# Reading an antibody interface with an Elusimicrobiota protein

The target is a penicillin-binding C-terminal domain-containing protein from unclassified Elusimicrobiota, and the sequence may represent just one domain.

Target sequence: MARNKMKSTTTFEEREIPCHRLASVSIEYPRNGETITHPSYTVQISAIPEAIGVEISIDGGEWLACRESLGLWWYDWERYEPGEHRLLVRISKDGGIVETSTPRRFTVILPS

Starting antibody Fv: VH: EVQLVESGGGLVKPGGSLKLSCAASGFTGSSYISSWVRQTPEKRLEWVAMINTRSDYTYYPDSVKGRFTISRDNAKNTLYLQMSSLRSEDTAMYYCARLSNDFYLDYWGQGTLVTVSS VL: DIQMTQSPASQSASLGESVTITCLASQTISEELAWYQQKPGKSPQLLIYAADNLADGVPSRFSGSGSGTKFSFKISSLQAEDFVSYYCQQYLLKPYTFGGGTKLEIK

A model of the two together, with the target as the first chain:
Amino acid sequence: MARNKMKSTTTFEEREIPCHRLASVSIEYPRNGETITHPSYTVQISAIPEAIGVEISIDGGEWLACRESLGLWWYDWERYEPGEHRLLVRISKDGGIVETSTPRRFTVILPS
Amino acid sequence: EVQLVESGGGLVKPGGSLKLSCAASGFTGSSYISSWVRQTPEKRLEWVAMINTRSDYTYYPDSVKGRFTISRDNAKNTLYLQMSSLRSEDTAMYYCARLSNDFYLDYWGQGTLVTVSS
Amino acid sequence: DIQMTQSPASQSASLGESVTITCLASQTISEELAWYQQKPGKSPQLLIYAADNLADGVPSRFSGSGSGTKFSFKISSLQAEDFVSYYCQQYLLKPYTFGGGTKLEIK
């Protein structure tokens, strides 16, 4: 069941290009509310240039390292169960963990 | 009409073992993440075990890791908690509880009491 | 682990009054906070999820608010059956942890 939380007026603002200066780390894909139908998916994360590490937590689990490539951060995710999922990402810089993202929510529907 | 009924609690000596059961009705247990939550005599609530829908991932906090095992029998729509190496601080009311699709606990059983004492 | 600091531990109030209970998280939990009610001799029951959404069948005198690290739970126009215990719980990061509870007592 989806949460009955009041959302911001996102239809106009979501079409605007996100400003990375407002968040130190952001999940670019999957998009919030996306439906994934393949058995594996590569999560795409952007972070400020000062980040020396990015970690991901899947469904509130342990923090796992992401790989850096092409100016972005990536996590190759497979063997996930169908249903609702949440992702969190956090960055580190010299001096430790700096910022944790808001949850990214999406749904997995797998062929049986 | 969702119902969760725990059983198997009782008095056990330190170092002993006990297996709790939770019979589910009104829903298919394997369609939801299931968990055990305990409430100590001081009324503190502690989440102590979780099993995902496929039964291929379990999670335990450090307080019980290595001593408690959650499992499920889908044919019987029943959740289990095997407890071993029990300590006096494990004395509590044990509830089975269902996680909603958004991970909060939407249904709880009535509980079964476990008392660990000499 | 995320620590949930719930206050007050107990609160006295009269019928018809309003009370507010707070929970502070040791780190941001976004809006992933639930409130539970526990009557004596019974199991906890869900009242509020996602900080401010009432569960089905919960009277409108109950409300929640907050995000990030600070959350509030309010009961307006207290009824006799409301003088029981309340718990917050974060469900963002495992282990999902509870506040220490608030026992609401009638004056």

The target's site spans strand residues, including Glu84, Arg86, Leu88 and Arg105, and loop residues, including Arg3, Asp59 to Trp63, Glu81 and Thr100 to Pro103. Binder residues are marked HC (heavy chain) or LC (light chain), while unmarked residues belong to the target. Numbering runs sequentially along each chain.

All structures and binding outcomes here are computer predictions, not measurements. Each candidate makes one substitution in the current lead, initially the starting antibody, and is compared with it.

## HC Arg54 to Phe

Can an aromatic ring replace this CDR-H2 arginine?

Result: Predicted binding is much weaker. HC Arg54 hydrogen-bonds to the Tyr80 backbone and rests against Glu81. Phenylalanine offers neither a side-chain donor nor a positive charge, which may explain why the candidate has no reliable placement.

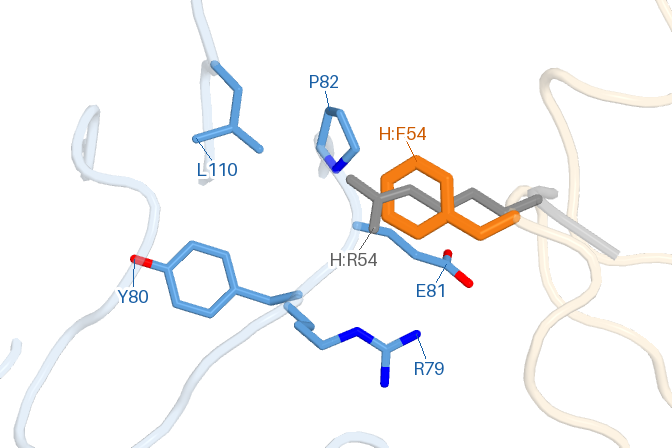
HC Arg54 to Phe near Tyr80 and Glu81, with the old side chain gray, the new one orange and target residues blue. Each close-up shows one of several predicted models, with close polar atoms joined by dashes; a bond that most other predictions lack is treated as absent in the text.

## LC Leu92 to Trp

What does a larger hydrophobic residue do in CDR-L3?

Result: The modelled interface deteriorates sharply. LC Leu92 lies against Leu88 while its backbone hydrogen-bonds to Arg86. With tryptophan the arrangement becomes uncertain, perhaps because the rigid rings crowd this spot.

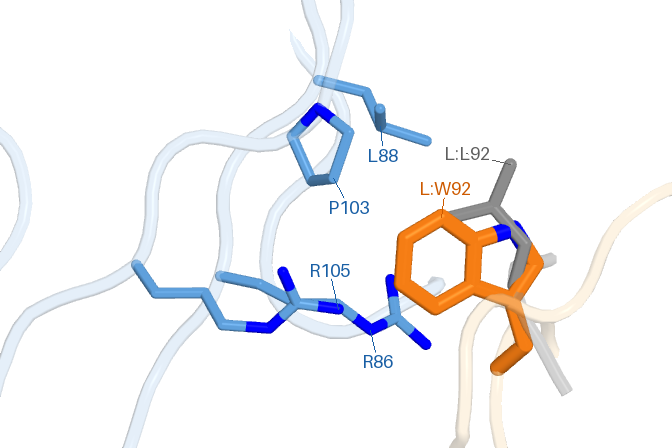
LC Leu92 to Trp near Arg86 and Leu88.

## LC Ala50 to Glu

How does a negative charge fare in CDR-L2?

Result: Predicted binding is essentially unchanged, and the current lead stays. Alanine's contact with Arg3 gives way to a salt bridge with Arg105. The cost of pulling a charge away from water may offset the new attraction.

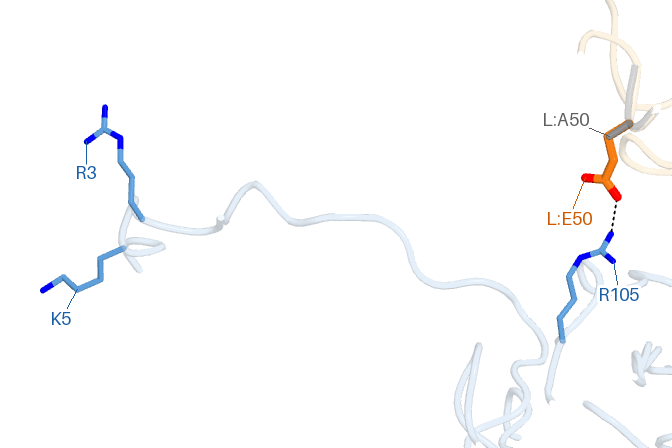
LC Ala50 to Glu near Arg3 and Arg105.

## LC Leu93 to Thr

Will a smaller, polar residue serve at this CDR-L3 position?

Result: Predicted binding is far weaker. LC Leu93 nestles against Gly60, Trp63 and Leu88. Threonine probably cannot cover that largely nonpolar patch, and no dependable binding arrangement emerges.

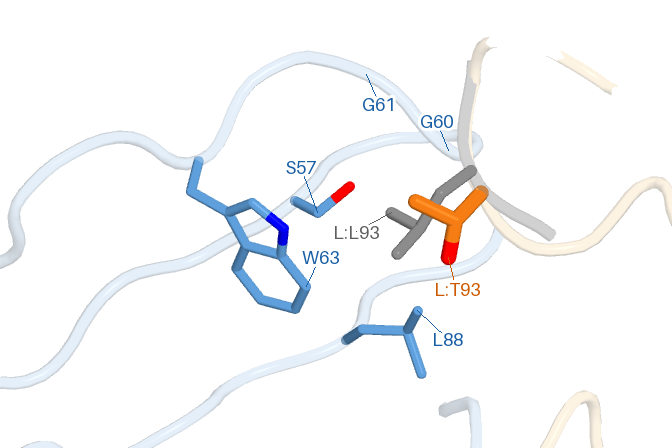
LC Leu93 to Thr near Gly60, Trp63 and Leu88.

## LC Asp52 to Leu

What follows when CDR-L2 trades an acid for a hydrocarbon?

Result: The modelled interface holds level, so the substitution is not kept. Neither residue touches the target consistently, which likely explains the indifference.

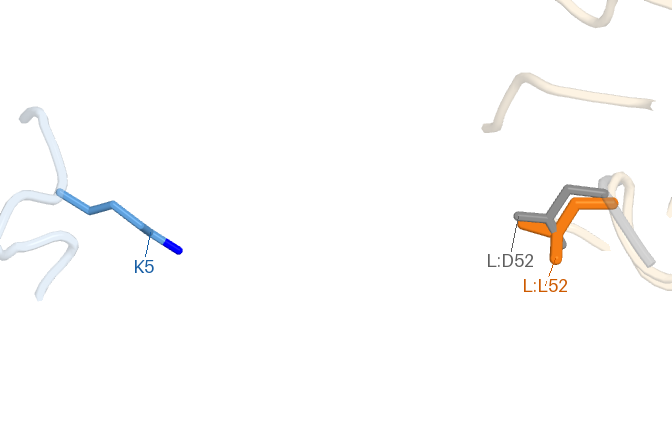
LC Asp52 to Leu near Lys5.

## HC Thr53 to Lys

How does a long, basic side chain fare in CDR-H2?

Result: The modelled interface improves, and this candidate becomes the current lead. Threonine hydrogen-bonds to Glu81, whereas lysine does so through its backbone and also lies against that residue. The added packing and a positive charge near an acid plausibly help, although no salt bridge appears.

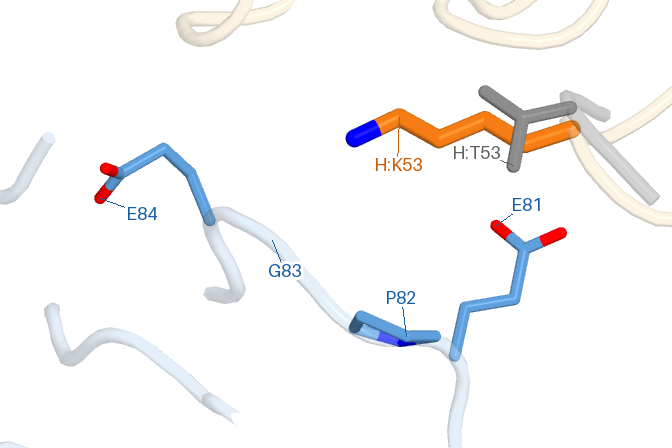
HC Thr53 to Lys near Glu81 and Glu84.

## LC Glu32 to Gln

Does it matter whether this CDR-L1 residue is an acid or an amide?

Result: Predicted binding becomes much weaker. Glutamate touches Pro103 and forms a salt bridge with Arg105, while glutamine keeps only a hydrogen bond to Arg105. LC Glu31 picks up a bridge to that arginine, but LC Tyr96 loses its hydrogen bond to Arg86. The side chains are similarly shaped, so charge at this exact position seems important.

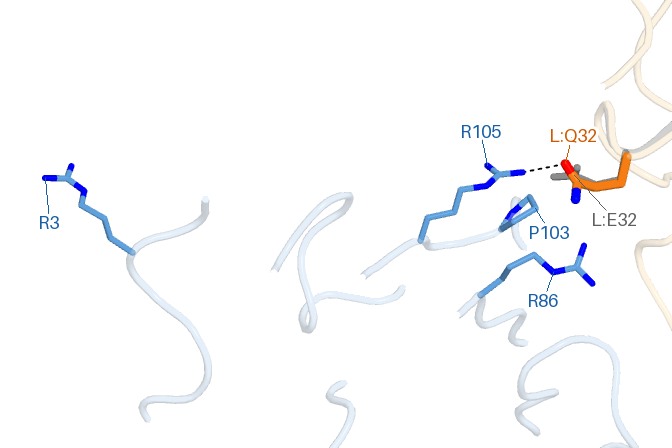
LC Glu32 to Gln near Arg86, Pro103 and Arg105.

## LC Ser30 to Asp

What does an extra acid do in CDR-L1?

Result: Predicted binding stays about the same, as does the current lead. Both small residues sit against Pro103, and the new charge finds no partner.

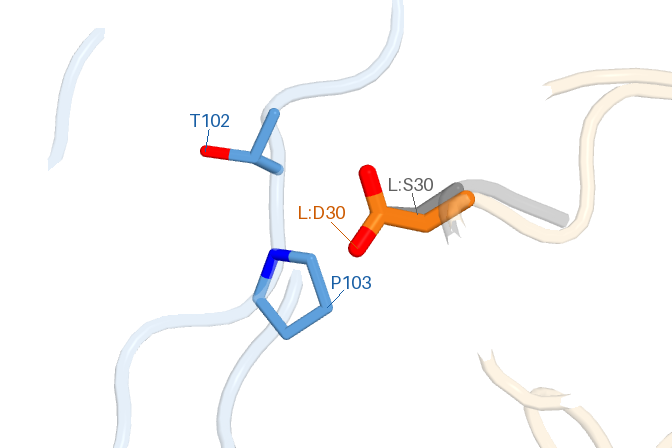
LC Ser30 to Asp near Thr102 and Pro103.

## LC Leu92 to Arg

How does this CDR-L3 position respond to a positive charge?

Result: The modelled interface deteriorates severely. Leucine's contacts with Leu88 and Arg86 give way to an unresolved placement. Arginine probably suits neither the hydrophobic neighbour nor the positively charged one.

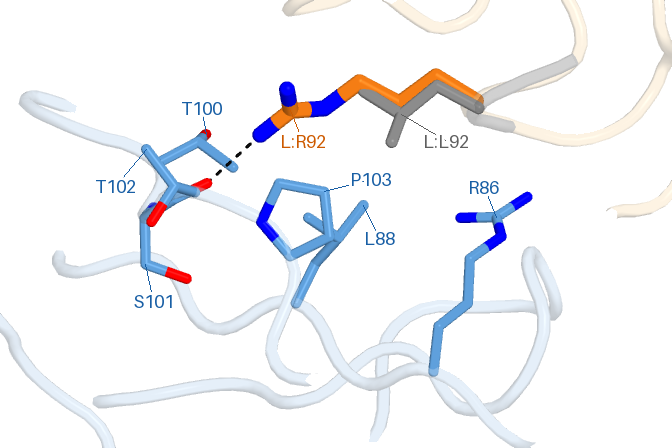
LC Leu92 to Arg near Arg86 and Leu88.

## HC Phe103 to Leu

What happens when this CDR-H3 ring becomes an aliphatic chain?

Result: Predicted binding is stronger, making this the current lead. Leucine retains phenylalanine's contacts with Asp59 and Arg86, but the antibody settles differently. LC Leu93 leaves Trp63, LC Tyr96 loses its bond to Arg86, and HC Arg54 approaches the like-charged Arg79. The smaller residue may fit more comfortably, though these contacts do not explain the gain.

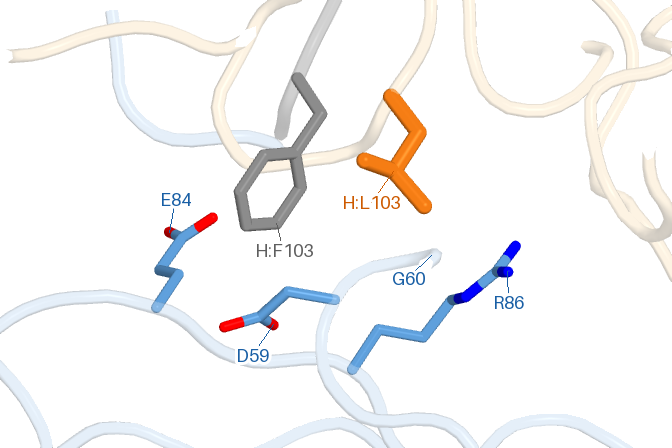
HC Phe103 to Leu near Asp59 and Arg86.

## HC Asn101 to Ser

Does shortening this polar CDR-H3 residue make a difference?

Result: The modelled interface is about as good as before, and the substitution is set aside. Either residue only grazes Glu84, so little seems to depend on the choice.

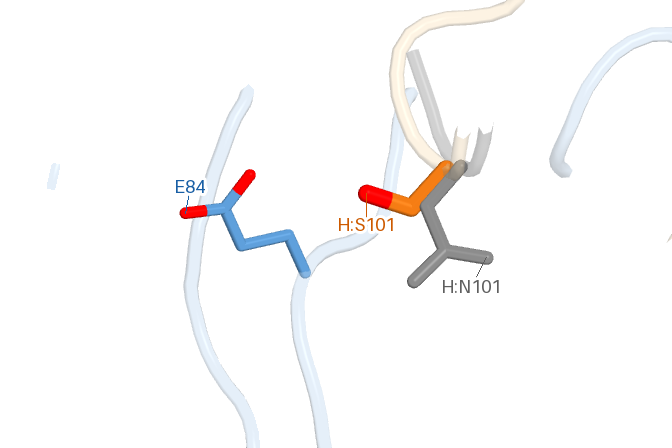
HC Asn101 to Ser near Glu84.

## HC Tyr57 to Gln

Can a flexible amide stand in for this CDR-H2 ring?

Result: Predicted binding is far weaker. Tyrosine lies against Gly61 and Glu62, while glutamine makes no lasting contact. The antibody repositions, and HC Asn52 and HC Lys53 engage Glu81, but HC Asp102 loses Arg105 and LC Glu32 leaves Pro103. The ring may therefore steady the whole interface.

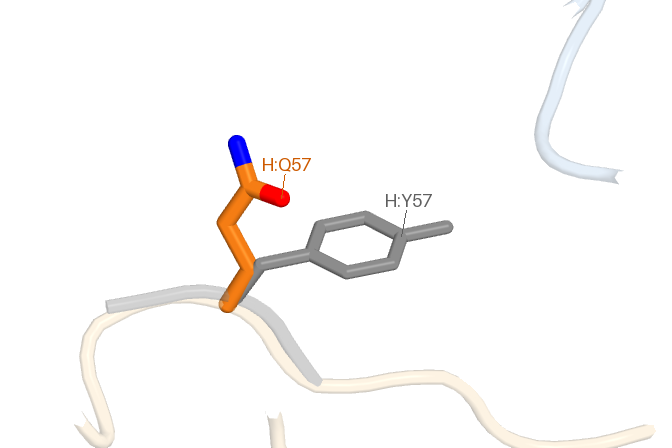
HC Tyr57 to Gln, with the old binder overlaid on the new pose and no target residue near enough to draw.

## LC Asn53 to Gln

What comes of lengthening this CDR-L2 amide?

Result: Predicted binding hardly moves, leaving the current lead in place. Asparagine brushes Asn4 and Lys5, and glutamine brushes only Lys5, consistent with a peripheral role.

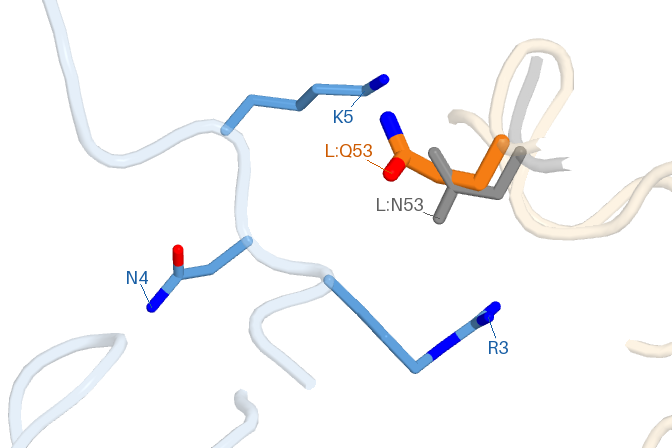
LC Asn53 to Gln near Asn4 and Lys5.

## HC Tyr57 to Trp

How does a larger aromatic fare at this CDR-H2 position?

Result: The modelled interface deteriorates, though less than with glutamine. Tryptophan preserves the contacts with Gly61 and Glu62, and HC Arg54 moves away from Arg79. Neither accounts for the decline, but tyrosine's shape may simply match the loop better.

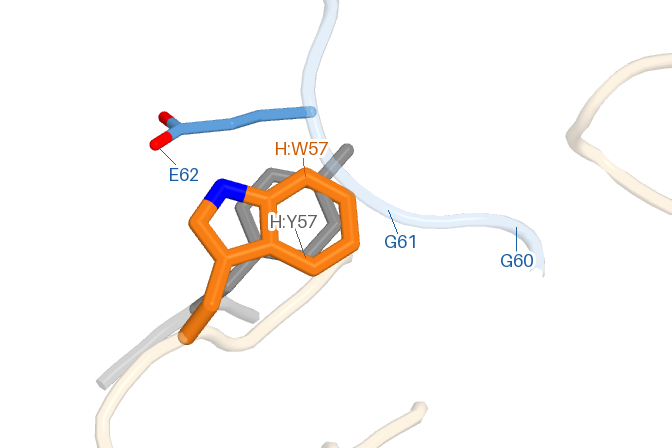
HC Tyr57 to Trp near Gly61 and Glu62.

## LC Leu92 to Met

What about a flexible, nonpolar chain in CDR-L3?

Result: Predicted binding is comparable, and the current lead keeps leucine. Methionine preserves the backbone bond to Arg86 and the contact with Leu88, losing only Pro103. Taken with tryptophan and arginine, this suggests a preference for medium-sized hydrophobic residues.

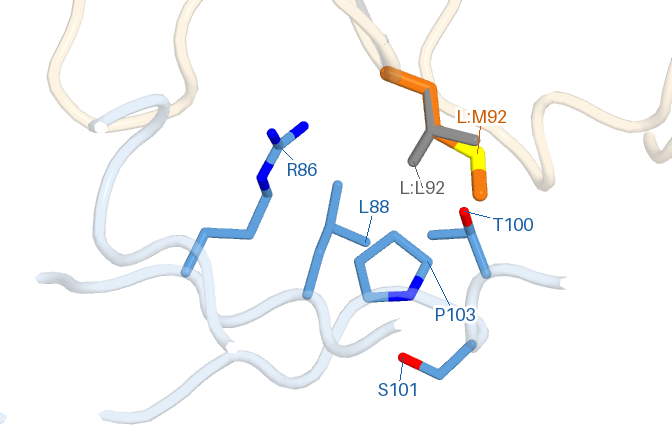
LC Leu92 to Met near Arg86, Leu88 and Pro103.

## LC Ser30 to Ile

How does a branched hydrophobic residue fare in CDR-L1?

Result: The modelled interface deteriorates greatly. Serine rests against Pro103, but with isoleucine the complex cannot be placed with confidence. Branching close to the backbone may be awkward here, though the contacts cannot confirm this.

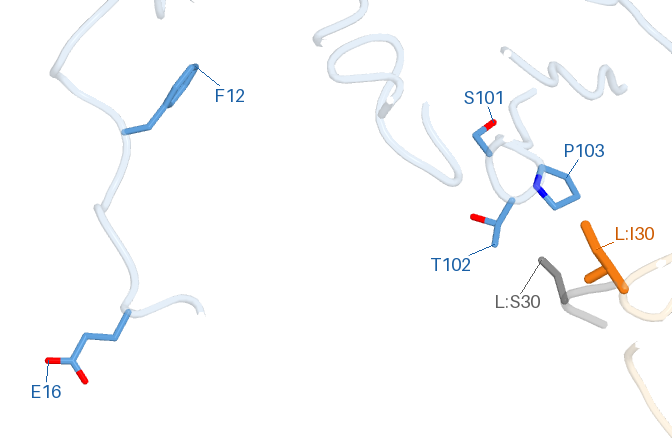
LC Ser30 to Ile near Thr102 and Pro103.

## LC Glu32 to Tyr

Can a phenol ring take over from this CDR-L1 acid?

Result: Predicted binding is much weaker. In the current lead, glutamate touches Pro103 and forms salt bridges with Lys5, Arg86 and Arg105. Tyrosine lies against Arg86 and Pro103 and hydrogen-bonds to Arg105, but carries no charge. The antibody tilts into a different arrangement, gaining HC contacts with Glu81 while HC Tyr57 leaves its loop and HC Asp102 loses a backbone bond to Arg105. As with glutamine, the missing charge is the likely cause.

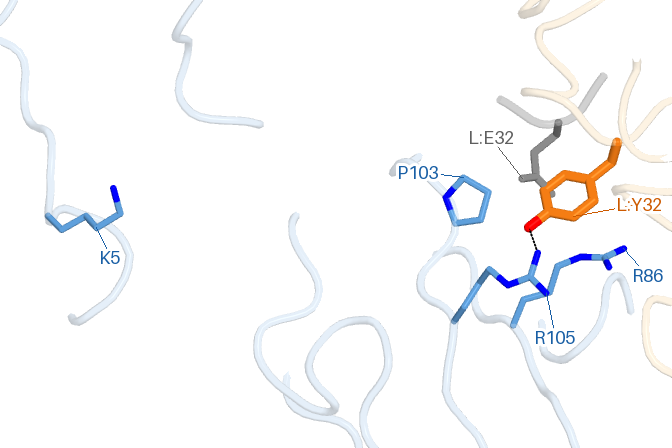
LC Glu32 to Tyr near Lys5, Arg86 and Arg105.

## LC Ser30 to Tyr

What happens when this CDR-L1 hydroxyl is carried on a ring?

Result: The modelled interface improves, and the candidate becomes the current lead. Where serine touches only Pro103, tyrosine stretches along Ser101, Thr102 and Pro103 and hydrogen-bonds to the Thr100 backbone. LC Leu93 also regains Trp63. Given the outcomes with aspartate and isoleucine, the benefit probably comes from a flat ring with a polar tip, rather than size or hydrophobicity alone.

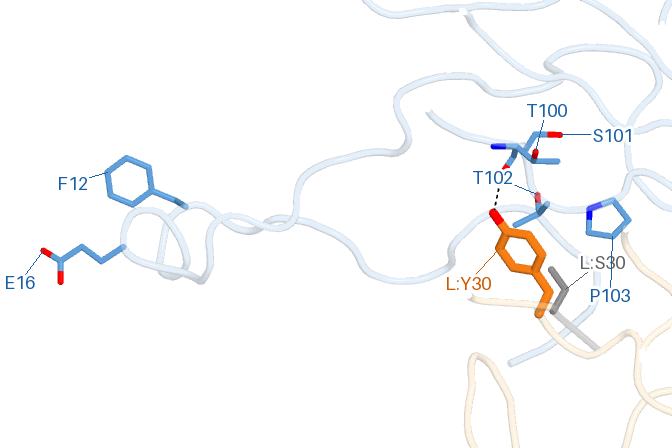
LC Ser30 to Tyr near Thr100, Ser101, Thr102 and Pro103.

## The resulting design

The best design combines HC Thr53 to Lys, HC Phe103 to Leu and LC Ser30 to Tyr. Its predicted binding is much stronger than the starting antibody's, and its interface is modelled with confidence.

Final sequence: VH: EVQLVESGGGLVKPGGSLKLSCAASGFTGSSYISSWVRQTPEKRLEWVAMINKRSDYTYYPDSVKGRFTISRDNAKNTLYLQMSSLRSEDTAMYYCARLSNDLYLDYWGQGTLVTVSS VL: DIQMTQSPASQSASLGESVTITCLASQTIYEELAWYQQKPGKSPQLLIYAADNLADGVPSRFSGSGSGTKFSFKISSLQAEDFVSYYCQQYLLKPYTFGGGTKLEIK

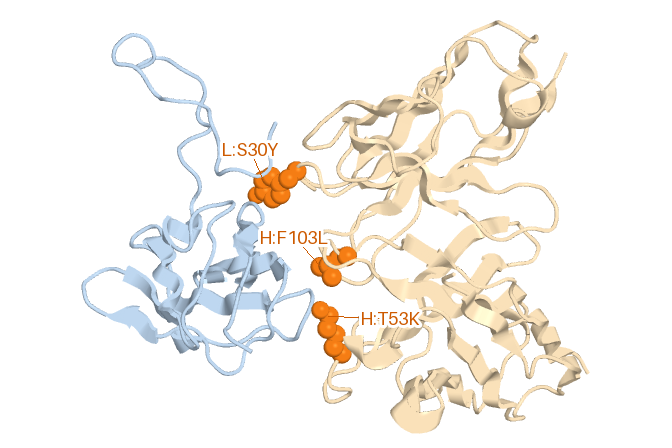
The final complex, with the target pale blue, the binder pale orange and the substituted side chains as orange spheres.

## What this target wants from a binder

The predictions favor acids facing the target's arginines. LC Glu32 pairs with Arg86 and Arg105, and HC Asp102, never varied, pairs with Arg3 and Arg105. The backbones of LC Tyr91 and LC Leu92 also hold Arg86.

Around this centre, they favor moderate hydrophobic side chains: leucine or methionine at LC 92 by Leu88, LC Leu93 by Trp63, and HC Leu103 by Asp59 and Arg86. Tyrosine suits both LC 30, along Thr100 to Pro103, and HC 57, against Gly61 and Glu62. Basic residues are preferred at HC 53 and 54, although their early contacts with Glu81 do not persist in the final model.

The predictions argue against neutralizing LC Glu32 or replacing HC Tyr57. They also disfavor tryptophan or arginine at LC 92, threonine at LC 93, isoleucine at LC 30 and phenylalanine at HC 54. The substitutions tried in CDR-L2 and at HC 101 make little modelled difference, even when one adds a salt bridge.